Mutating a minibinder against an actinomycete glutaredoxin

A tryptophan sits in a loop just ahead of the Cys-Gly-Asp-Cys motif of this target, a glutaredoxin from Actinomycetes. The site around it takes in neighbouring loops and helices with both acidic and basic side chains.

Target sequence: MGEIVLYGADWCGDCRRAKAWLREHEVPFTEVDVEHDDAARDRAVEIAGGRRNIPVIVLPDGQVLVEPTNVQLAAAVNG

Starting 78-residue minibinder: NPSMFNFDFEDGDDEEDLEMMRRGFRWVLKNYSPEEYREHLPEAIRQLLRLLRRMRREGSDPKIIRQVIALIREVKNA

Predicted complex (target, then binder):
């Protein structure tokens, strides 16, 4: 429960960029595949308030980021 | 700019890169709203052109190069 959850797919460039930032800054996260799991995709859409684009990133405090830049991700993680 | 495709082409297998791009395109076309797709289209095209330029520079198989060109057309016309 204390980890960031990232809903994404391995072909997704924004997903790869976000994961690279998290790894570089030693921020642990759990990845959930939405390409091969329709239930996970539906959950990501619901969490994102109806937006369908990925990644959808959920912080431990419940904050939700959709397709964040590295600046937005850093602000959320460090804030 | 949002990106639909995998940007990491370092040491990539050309056929594997193309397959990843096709998987991403098919999923995005099915799952994004038309507005979200259109918003992502310019960067998707830029990434495919970057891949194409790399393949030409490295002397990739012309058959694969033609398949990338075909994918660019599909993405534009979707």
């Amino acid at each position: 429960m204390g980890e960031i959850v990232l809903y994404g797919a391995d072909w997704c460039g924004d997903c790869r960029r976000a994961k690279a930032w998290l790894r570089e800054h030693e921020v642990p996260f759990t990845e959930v595949d939405v390409e091969h799991d329709d239930a996970a995709r539906d959950r990501a859409v619901e969490i994102a308030g109806g937006r369908r684009n990925i990644p959808v990133i959920v912080l431990p405090d419940g904050q939700v980021l959709v397709e964040p830049t590295n600046v937005q991700l850093a602000a959320a993680v460090n804030g | 700019n949002p990106s639909m495709f995998n940007f990491d082409f370092e040491d990539g297998d050309d056929e594997e890169d193309l397959e990843m791009m096709r998987r991403g395109f098919r999923w995005v076309l099915k799952n994004y709203s038309p507005e979200e797709y259109r918003e992502h289209l310019p960067e998707a095209i830029r990434q495919l052109l970057r891949l194409l330029r790399r393949m030409r520079r490295e002397g990739s198989d012309p058959k694969i190069i033609r398949q990338v060109i075909a994918l660019i057309r599909e993405v534009k016309n979707a």

All structures and mutation effects here were computed, not measured. A script chose the mutations and applied each set to the working design, meaning the best sequence up to that point. Mutated positions always belong to the binder.

1. The Phe7Lys/Val28Met/Tyr32Gln/Glu36Trp candidate was predicted to bind less avidly than the starting design. Binder Tyr32, in the loop after the first helix, had rested against target Arg52 and Asn53 and hydrogen-bonded to the Ile54 backbone, whereas Gln only grazed Arg52. Trp36 gave up the hold Glu had on Arg52 and Asn53, and Lys7 lost a faint contact with target Gly13. Met28 still lay against target Trp11. Thinner coverage of the Arg52 loop probably did the damage.

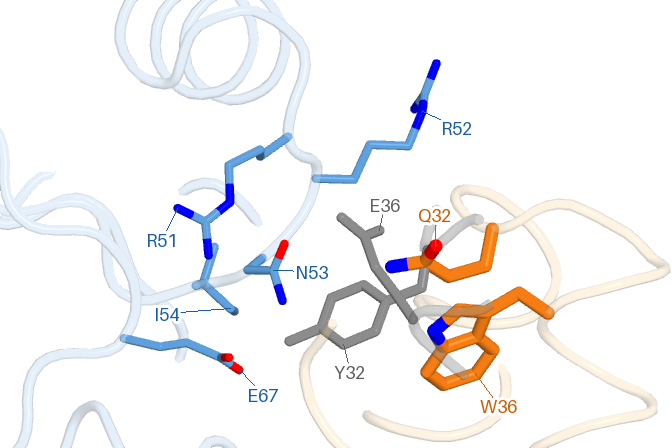
Tyr32Gln and Glu36Trp beside target Arg52, Asn53, Ile54 and Glu67, with old side chains gray, new ones orange and target residues blue. Only one of the repeated predictions is pictured each time, with dashes for its possible hydrogen bonds; the text goes by what most predictions agree on, which may be fewer bonds.

2. Relative to the starting design, Pro42Arg/Leu49Arg/Ser60Gly was predicted to bind far worse. None of these positions, in the second helix and the loop after it, held a stable contact before or after. Elsewhere, binder Tyr32 and Glu36 lost their hydrogen bonds to the target backbone, while Met4 gained contacts around target Trp11. The contacts offered no direct explanation.

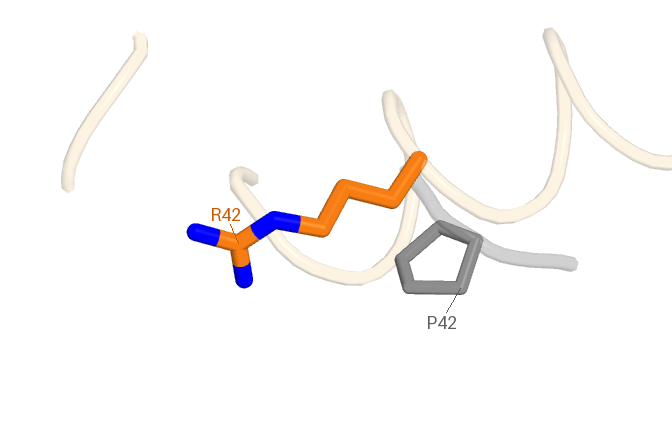
Pro42Arg, with no target residue close enough to draw.

3. For Asn31Glu/Ser33Met/Glu36Asp/His40Lys, computed binding was weaker than that of the starting design. Glu31, at the end of the first helix, formed salt bridges with target Arg41 and Arg52, and Lys40 replaced a hydrogen bond to target Glu67 with a salt bridge. However, the shorter Asp36 only brushed Asn53, Met33 lost a light touch on Arg52, and binder Trp27 came off target Ile54. Exposed charge pairs compete with water, so they may not have repaid the lost packing.

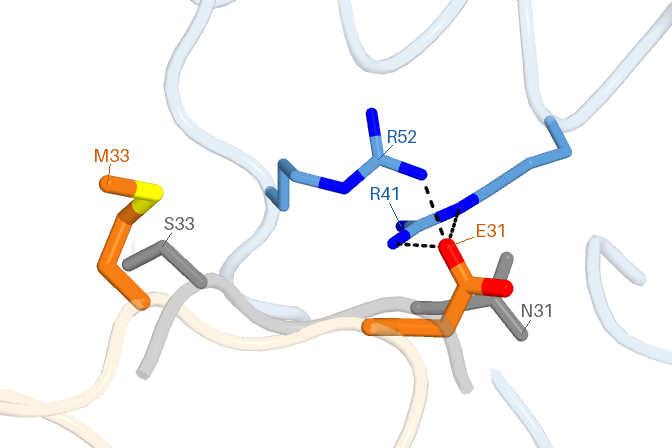
Asn31Glu and Ser33Met near target Arg41 and Arg52.

4. With Asn31Ala/Tyr32Arg/Glu36Lys, the binder was expected to hold the target far more loosely. The complex could not be placed reliably, leaving no new contacts to read. Ala could not reproduce the side-chain hydrogen bond from Asn31 to target Arg41, and two positive side chains replaced residues that had lain against target Arg52. Repulsion was a plausible contributor.

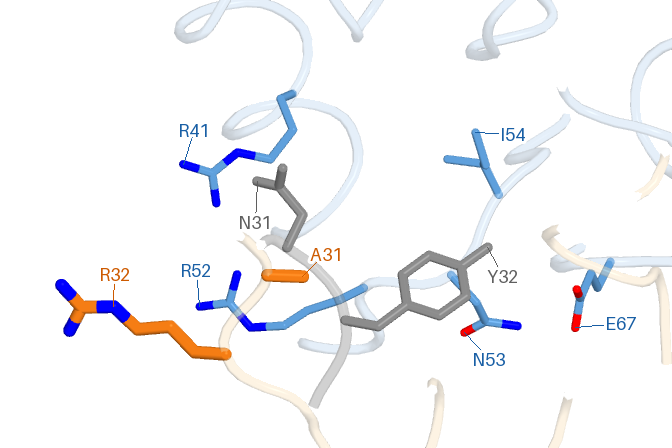
Tyr32Arg and Asn31Ala laid onto the earlier design's pose, near target Arg41, Arg52, Asn53 and Ile54.

5. The sequence containing Phe7Ile/Tyr32Phe/Pro42Arg/Ile45Val bound more tightly in the prediction and became the working design. Phe32 stayed against target Arg52 and Asn53 without the hydrogen bond to Ile54, suggesting that the ring mattered more than the hydroxyl. Ile7 lightly touched target Trp11, Gly13 and Arg16, while positions 42 and 45 stayed off the interface. The binder's N-terminal loop also gained contacts, Pro2 with target Thr69 and Met4 with Trp11 and Cys12, although binder Met20 and Arg23 let go of target Asp10 and Val28 left Trp11. No single mutation could be credited.

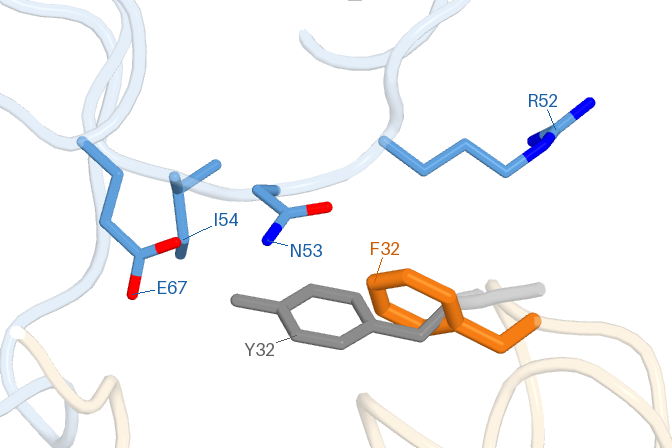
Tyr32Phe beside target Arg52, Asn53, Ile54 and Glu67.

6. The Met4Ile/Arg23Lys/Trp27Phe/Asn31Ser candidate was expected to bind far less avidly than the working design, and no trustworthy complex emerged. Binder Met4 had reached target Trp11, Cys12, Asn53 and Ile54. On the first helix, Arg23 had lain along Trp11 while pairing with Glu35, Trp27 had spanned Trp11, Val34, Glu35 and Ile54, and Asn31 had hydrogen-bonded to Arg41. These conservative-looking swaps all reduced reach, and Phe lacks the indole NH that could bond to the Val34 backbone.

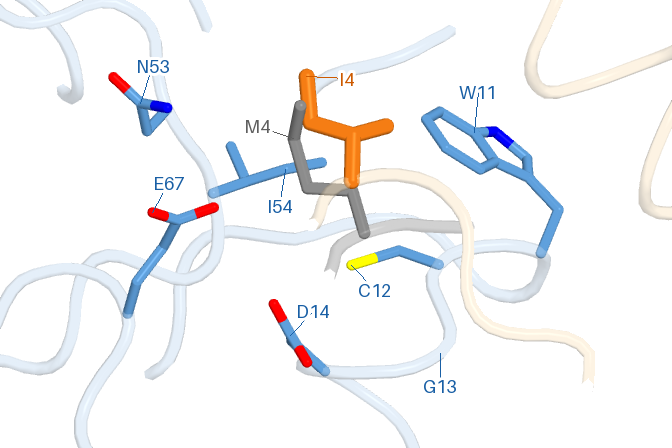
Met4Ile among target Trp11, Cys12, Gly13, Asn53 and Ile54.

7. Compared with the working design, Pro2Ala/Ser3Arg/Ile7Leu/Phe32Tyr was modelled as binding far worse. Pro2 had sat against target Glu67 and Thr69, but Ala lay against Asp14 instead. Arg3 lost the main-chain pairing with Asp14, Leu7 only grazed Trp11, and Tyr32 bonded to the Arg52 backbone but left Asn53. Unchanged binder Met4 came away from target Cys12, Asn53 and Ile54, so the N-terminal loop seemed to have slipped, perhaps for want of proline's rigidity.

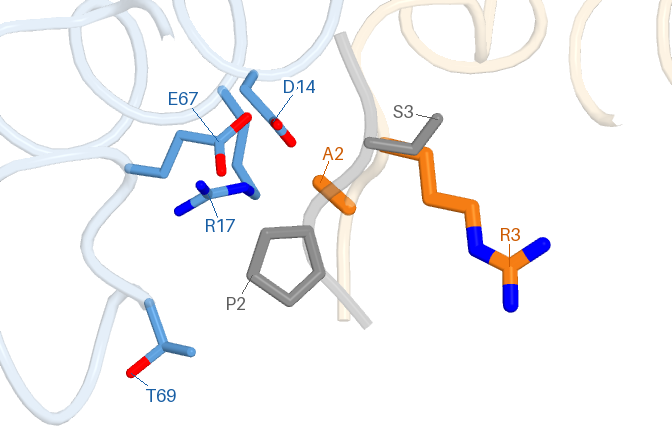
Pro2Ala and Ser3Arg near target Asp14, Arg17, Glu67 and Thr69.

8. Predicted binding for Met20Trp/Trp27Met/Glu36Gln was far weaker than for the working design, with no dependable placement on the target. Met20 had touched target Trp11 and Arg16, and Glu36 had by then only brushed Arg52. Removing Trp27 was the likeliest cause, since a flexible Met offers neither its broad face nor its hydrogen bond to target Val34. Crowding by Trp20 could also have contributed.

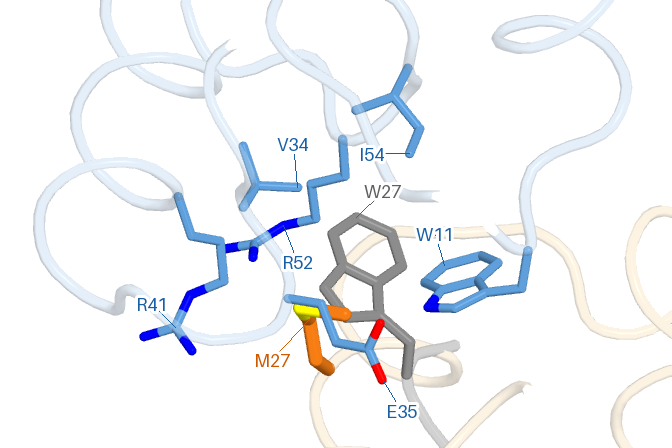
Trp27Met beside target Trp11, Val34, Glu35 and Ile54.

9. As for Pro2Ile/Met20Leu/Gly24Pro/His40Phe, that binder was modelled as holding the target far more loosely. Ile2 lost target Glu67 and Thr69, Leu20 lost Trp11 and Arg16, and Phe40 lost a slight contact with Asn53. Pro24 pressed on target Trp11 more than Gly had, but proline in mid-helix removes a backbone hydrogen bond and may have distorted the first helix. Binder Ser3 and Met4 also shed contacts.

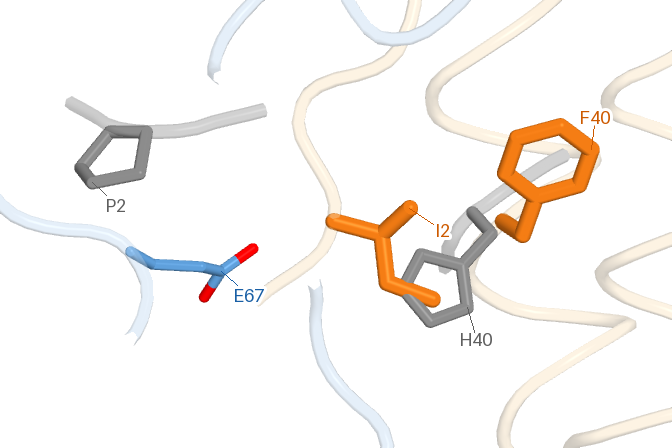
Pro2Ile and His40Phe near target Glu67, with the old binder laid onto the new pose.

10. The sequence carrying Phe9Leu/Met20Tyr/Arg26Glu/His40Gln was computed to bind more tightly and took over as the working design. Tyr20 kept the contacts Met had made with target Trp11 and Arg16 and added Asp10. An aromatic ring with a polar tip plausibly suits a tryptophan flanked by charges. Gln40 skimmed target Asn53 as His had, and positions 9 and 26 stayed clear. Tyr20 was the visible gain, though it was not tested alone.

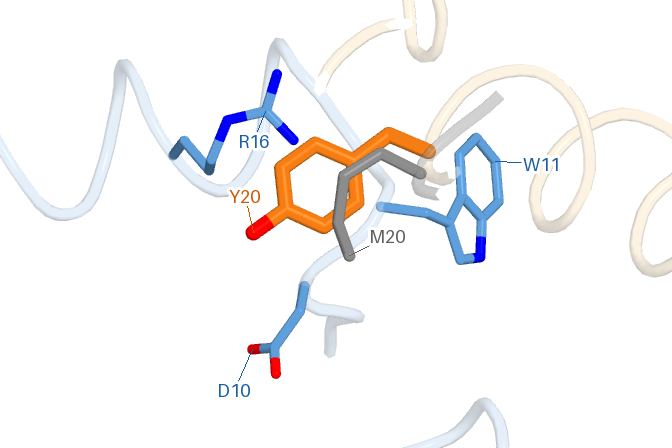
Met20Tyr against target Asp10, Trp11 and Arg16.

11. The Tyr37Arg/Lys63Glu/Ile65Met candidate was predicted to bind more avidly than the working design, and replaced it. Position 37 in the second helix and positions 63 and 65 in the third had no lasting contact with the target in either form. The contacts did not explain the gain, which may have come through the binder's own fold.

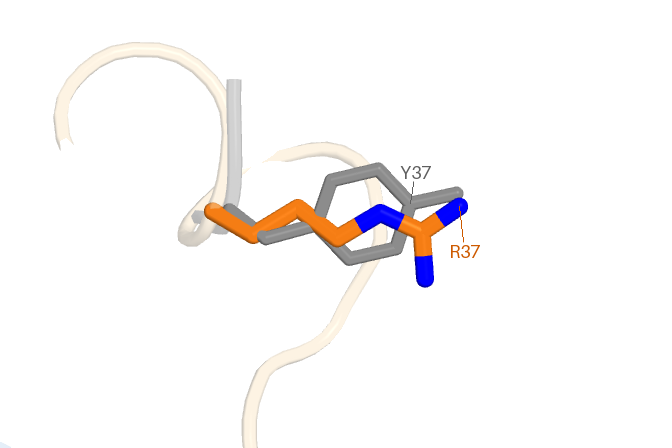
Tyr37Arg, with no target residue within drawing range.

12. Relative to the working design, Ser3Ala/Tyr20Glu/Arg23Ala/Glu36Phe was expected to bind far worse, and its position on the target was left unresolved. Ser3 had hydrogen-bonded with target Asp14, and Glu36 had been marginal. Tyr20 and Arg23 had both covered target Trp11, and Arg23 had paired with Glu35. Stripping that cover while placing a carboxylate near target Asp10 seemed the most likely problem.

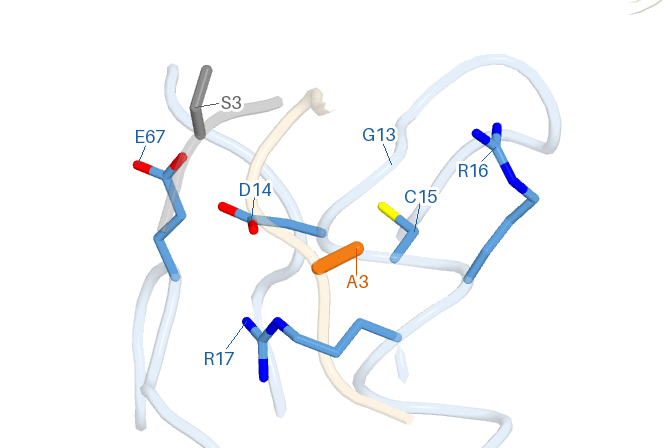
Ser3Ala laid onto the earlier design's pose, near target Gly13, Asp14, Arg16 and Arg17.

13. With Asn1Ser/Glu16Leu/Leu49Arg, predicted binding was on par with the working design, which was kept. Neither the old nor the new side chains engaged the target consistently. Leu49Arg had also appeared in candidate 2, and Pro42Arg was by now in the working design, so that earlier drop may have reflected Ser60Gly or the different background.

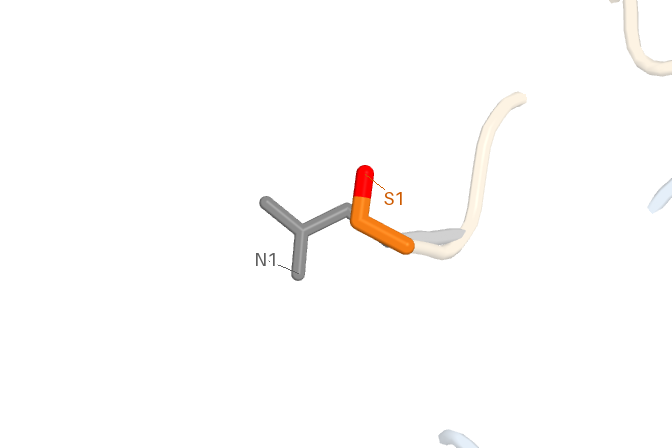
Asn1Ser, with no target residue near enough to show.

14. Given Ser3Gly/Tyr20Phe/Phe32Arg/Gln40Trp, the binder was expected to grip far more loosely. Gly3 only grazed target Asp14, where Ser had hydrogen-bonded. Phe20 kept Asp10 and Trp11 but lost Arg16, hinting at a role for the tyrosine hydroxyl. Arg32 left target Arg52 and Asn53 for a salt bridge with Glu67, and Trp40 brushed Trp11 instead of Asn53. Binder Pro2 and Met4 lost contacts too, so the new charge pair apparently could not offset a looser N-terminal loop.

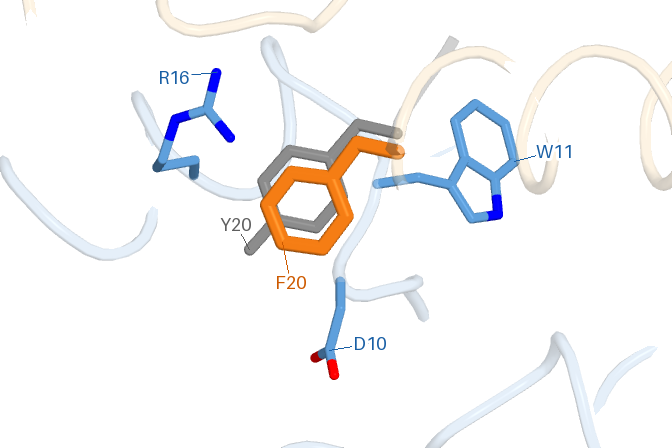
Tyr20Phe beside target Asp10, Trp11 and Arg16.

15. The sequence containing Glu15Ala/Arg46Phe/Leu49Arg/Asn77Ala bound with about the same predicted tightness, so the working design stayed. These positions were spread over all three helices and lay off the interface before and after, which presumably allowed the large changes in size and charge.

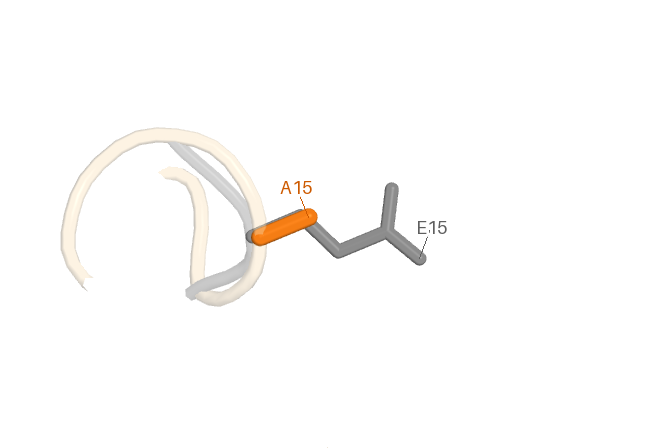
Glu15Ala, with no target residue close enough to appear.

16. The Met4Val/Tyr20Gln/Gly24Met candidate was predicted to bind far less avidly than the working design. Met4 had lain among target Trp11, Cys12, Asn53 and Ile54, its backbone bonded to Gly13 and Glu67. The short, branched Val only skimmed Trp11, Ile54 and Glu67, and neighbouring Pro2 and Ser3 lost contacts as well. Gln20 kept Trp11 and hydrogen-bonded to Arg16 but left Asp10, while Met24 added contact with Trp11. Together with candidate 6, this suggested that position 4 needed a long, unbranched side chain.

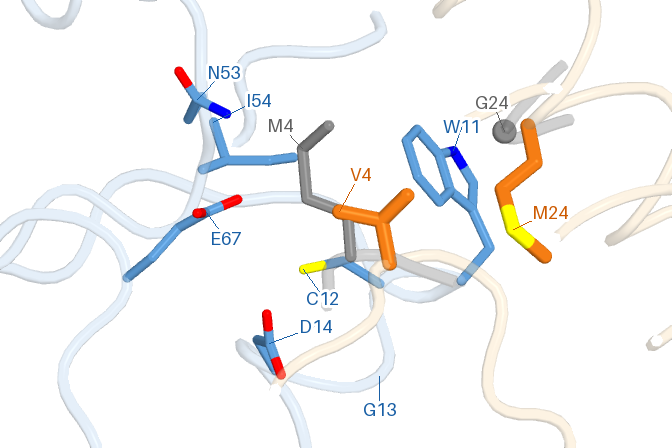
Met4Val and Gly24Met near target Trp11, Cys12, Asn53 and Ile54.

17. Against the working design, Asn6Asp/Glu26Arg/Phe32Tyr/Gln40Lys was modelled as binding far worse. Asp6 turned light contacts into a backbone hydrogen bond with target Arg16, Lys40 still brushed Asn53, and Arg26 stayed clear. Tyr32 kept Arg52 but lost Asn53, and binder Pro2, Ser3 and Met4 each lost a contact. As in candidate 7, restoring the hydroxyl coincided with a loosened N-terminal loop, though other mutations came along both times.

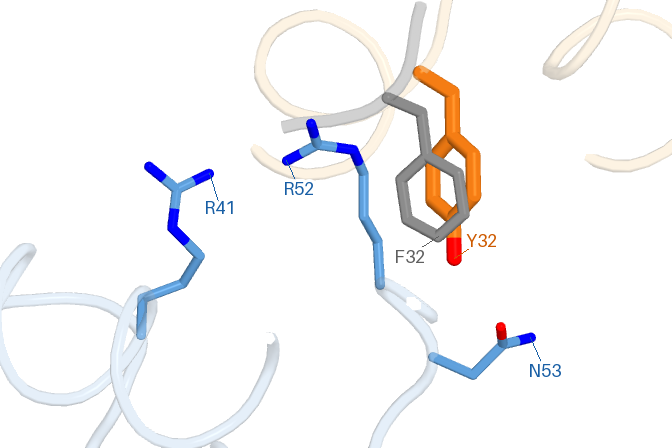
Phe32Tyr beside target Arg41, Arg52 and Asn53.

18. For Phe5Leu/Leu9Pro/Asp14Pro/Glu15Ala, computed binding was weaker than that of the working design. Leu5 still lay against target Trp11, as Phe had, and the other mutated positions stayed out of contact. Further along, binder Trp27 lost its hydrogen bond to target Val34 and Asn31 its packing against Arg41. Glu15Ala had been tolerated in candidate 15, so the smaller Leu5 or the new prolines may have shifted the first helix.

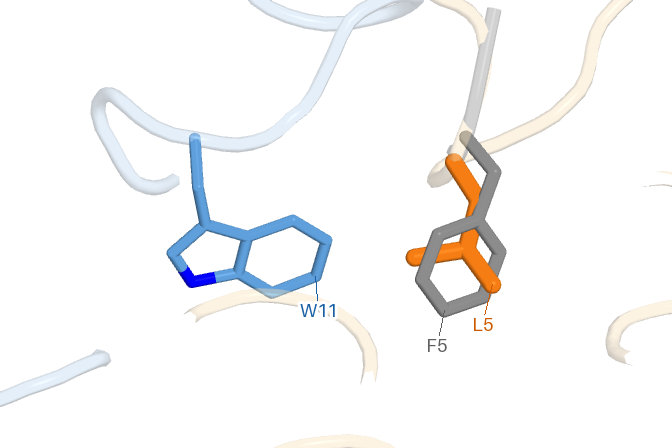
Phe5Leu against target Trp11.

The best design overall was candidate 11, which carried the mutations of candidates 5, 10 and 11. It formed a confidently modelled complex and was predicted to bind far better than the start.

Final sequence: NPSMFNIDLEDGDDEEDLEYMRRGFEWVLKNFSPEERREQLREAVRQLLRLLRRMRREGSDPEIMRQVIALIREVKNA

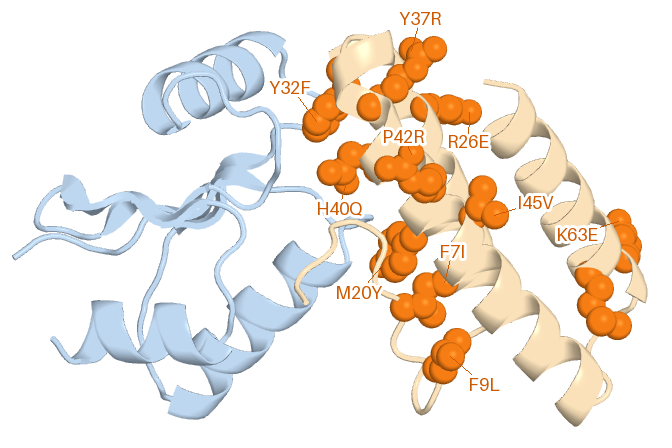
The whole final complex, with the target pale blue, the binder pale orange and side chains that differ from the start as orange spheres.

The predictions favored surrounding target Trp11 with large side chains from binder Met4, Phe5, Tyr20, Arg23 and Trp27. In the N-terminal loop, they favored a rigid Pro2 against target Glu67 and Thr69, Ser3 hydrogen-bonded to Asp14, and a long Met4 reaching Cys12, Asn53 and Ile54. Along the first helix, they favored Tyr20 spanning target Asp10 and Arg16, Arg23 paired with Glu35, the Trp27 indole at Val34 and Ile54, Lys30 paired with Asp38, and a neutral, polar Asn31 at Arg41. Just beyond, Phe32 was the preferred cover for target Arg52 and Asn53.

They disfavored branched residues at position 4, smaller ones at 23 and 27, loss of Pro2, a positive charge at 32, proline within the first helix, and trading close packing for exposed salt bridges. Every candidate changed several residues at once, so these preferences remain inferences about individual positions.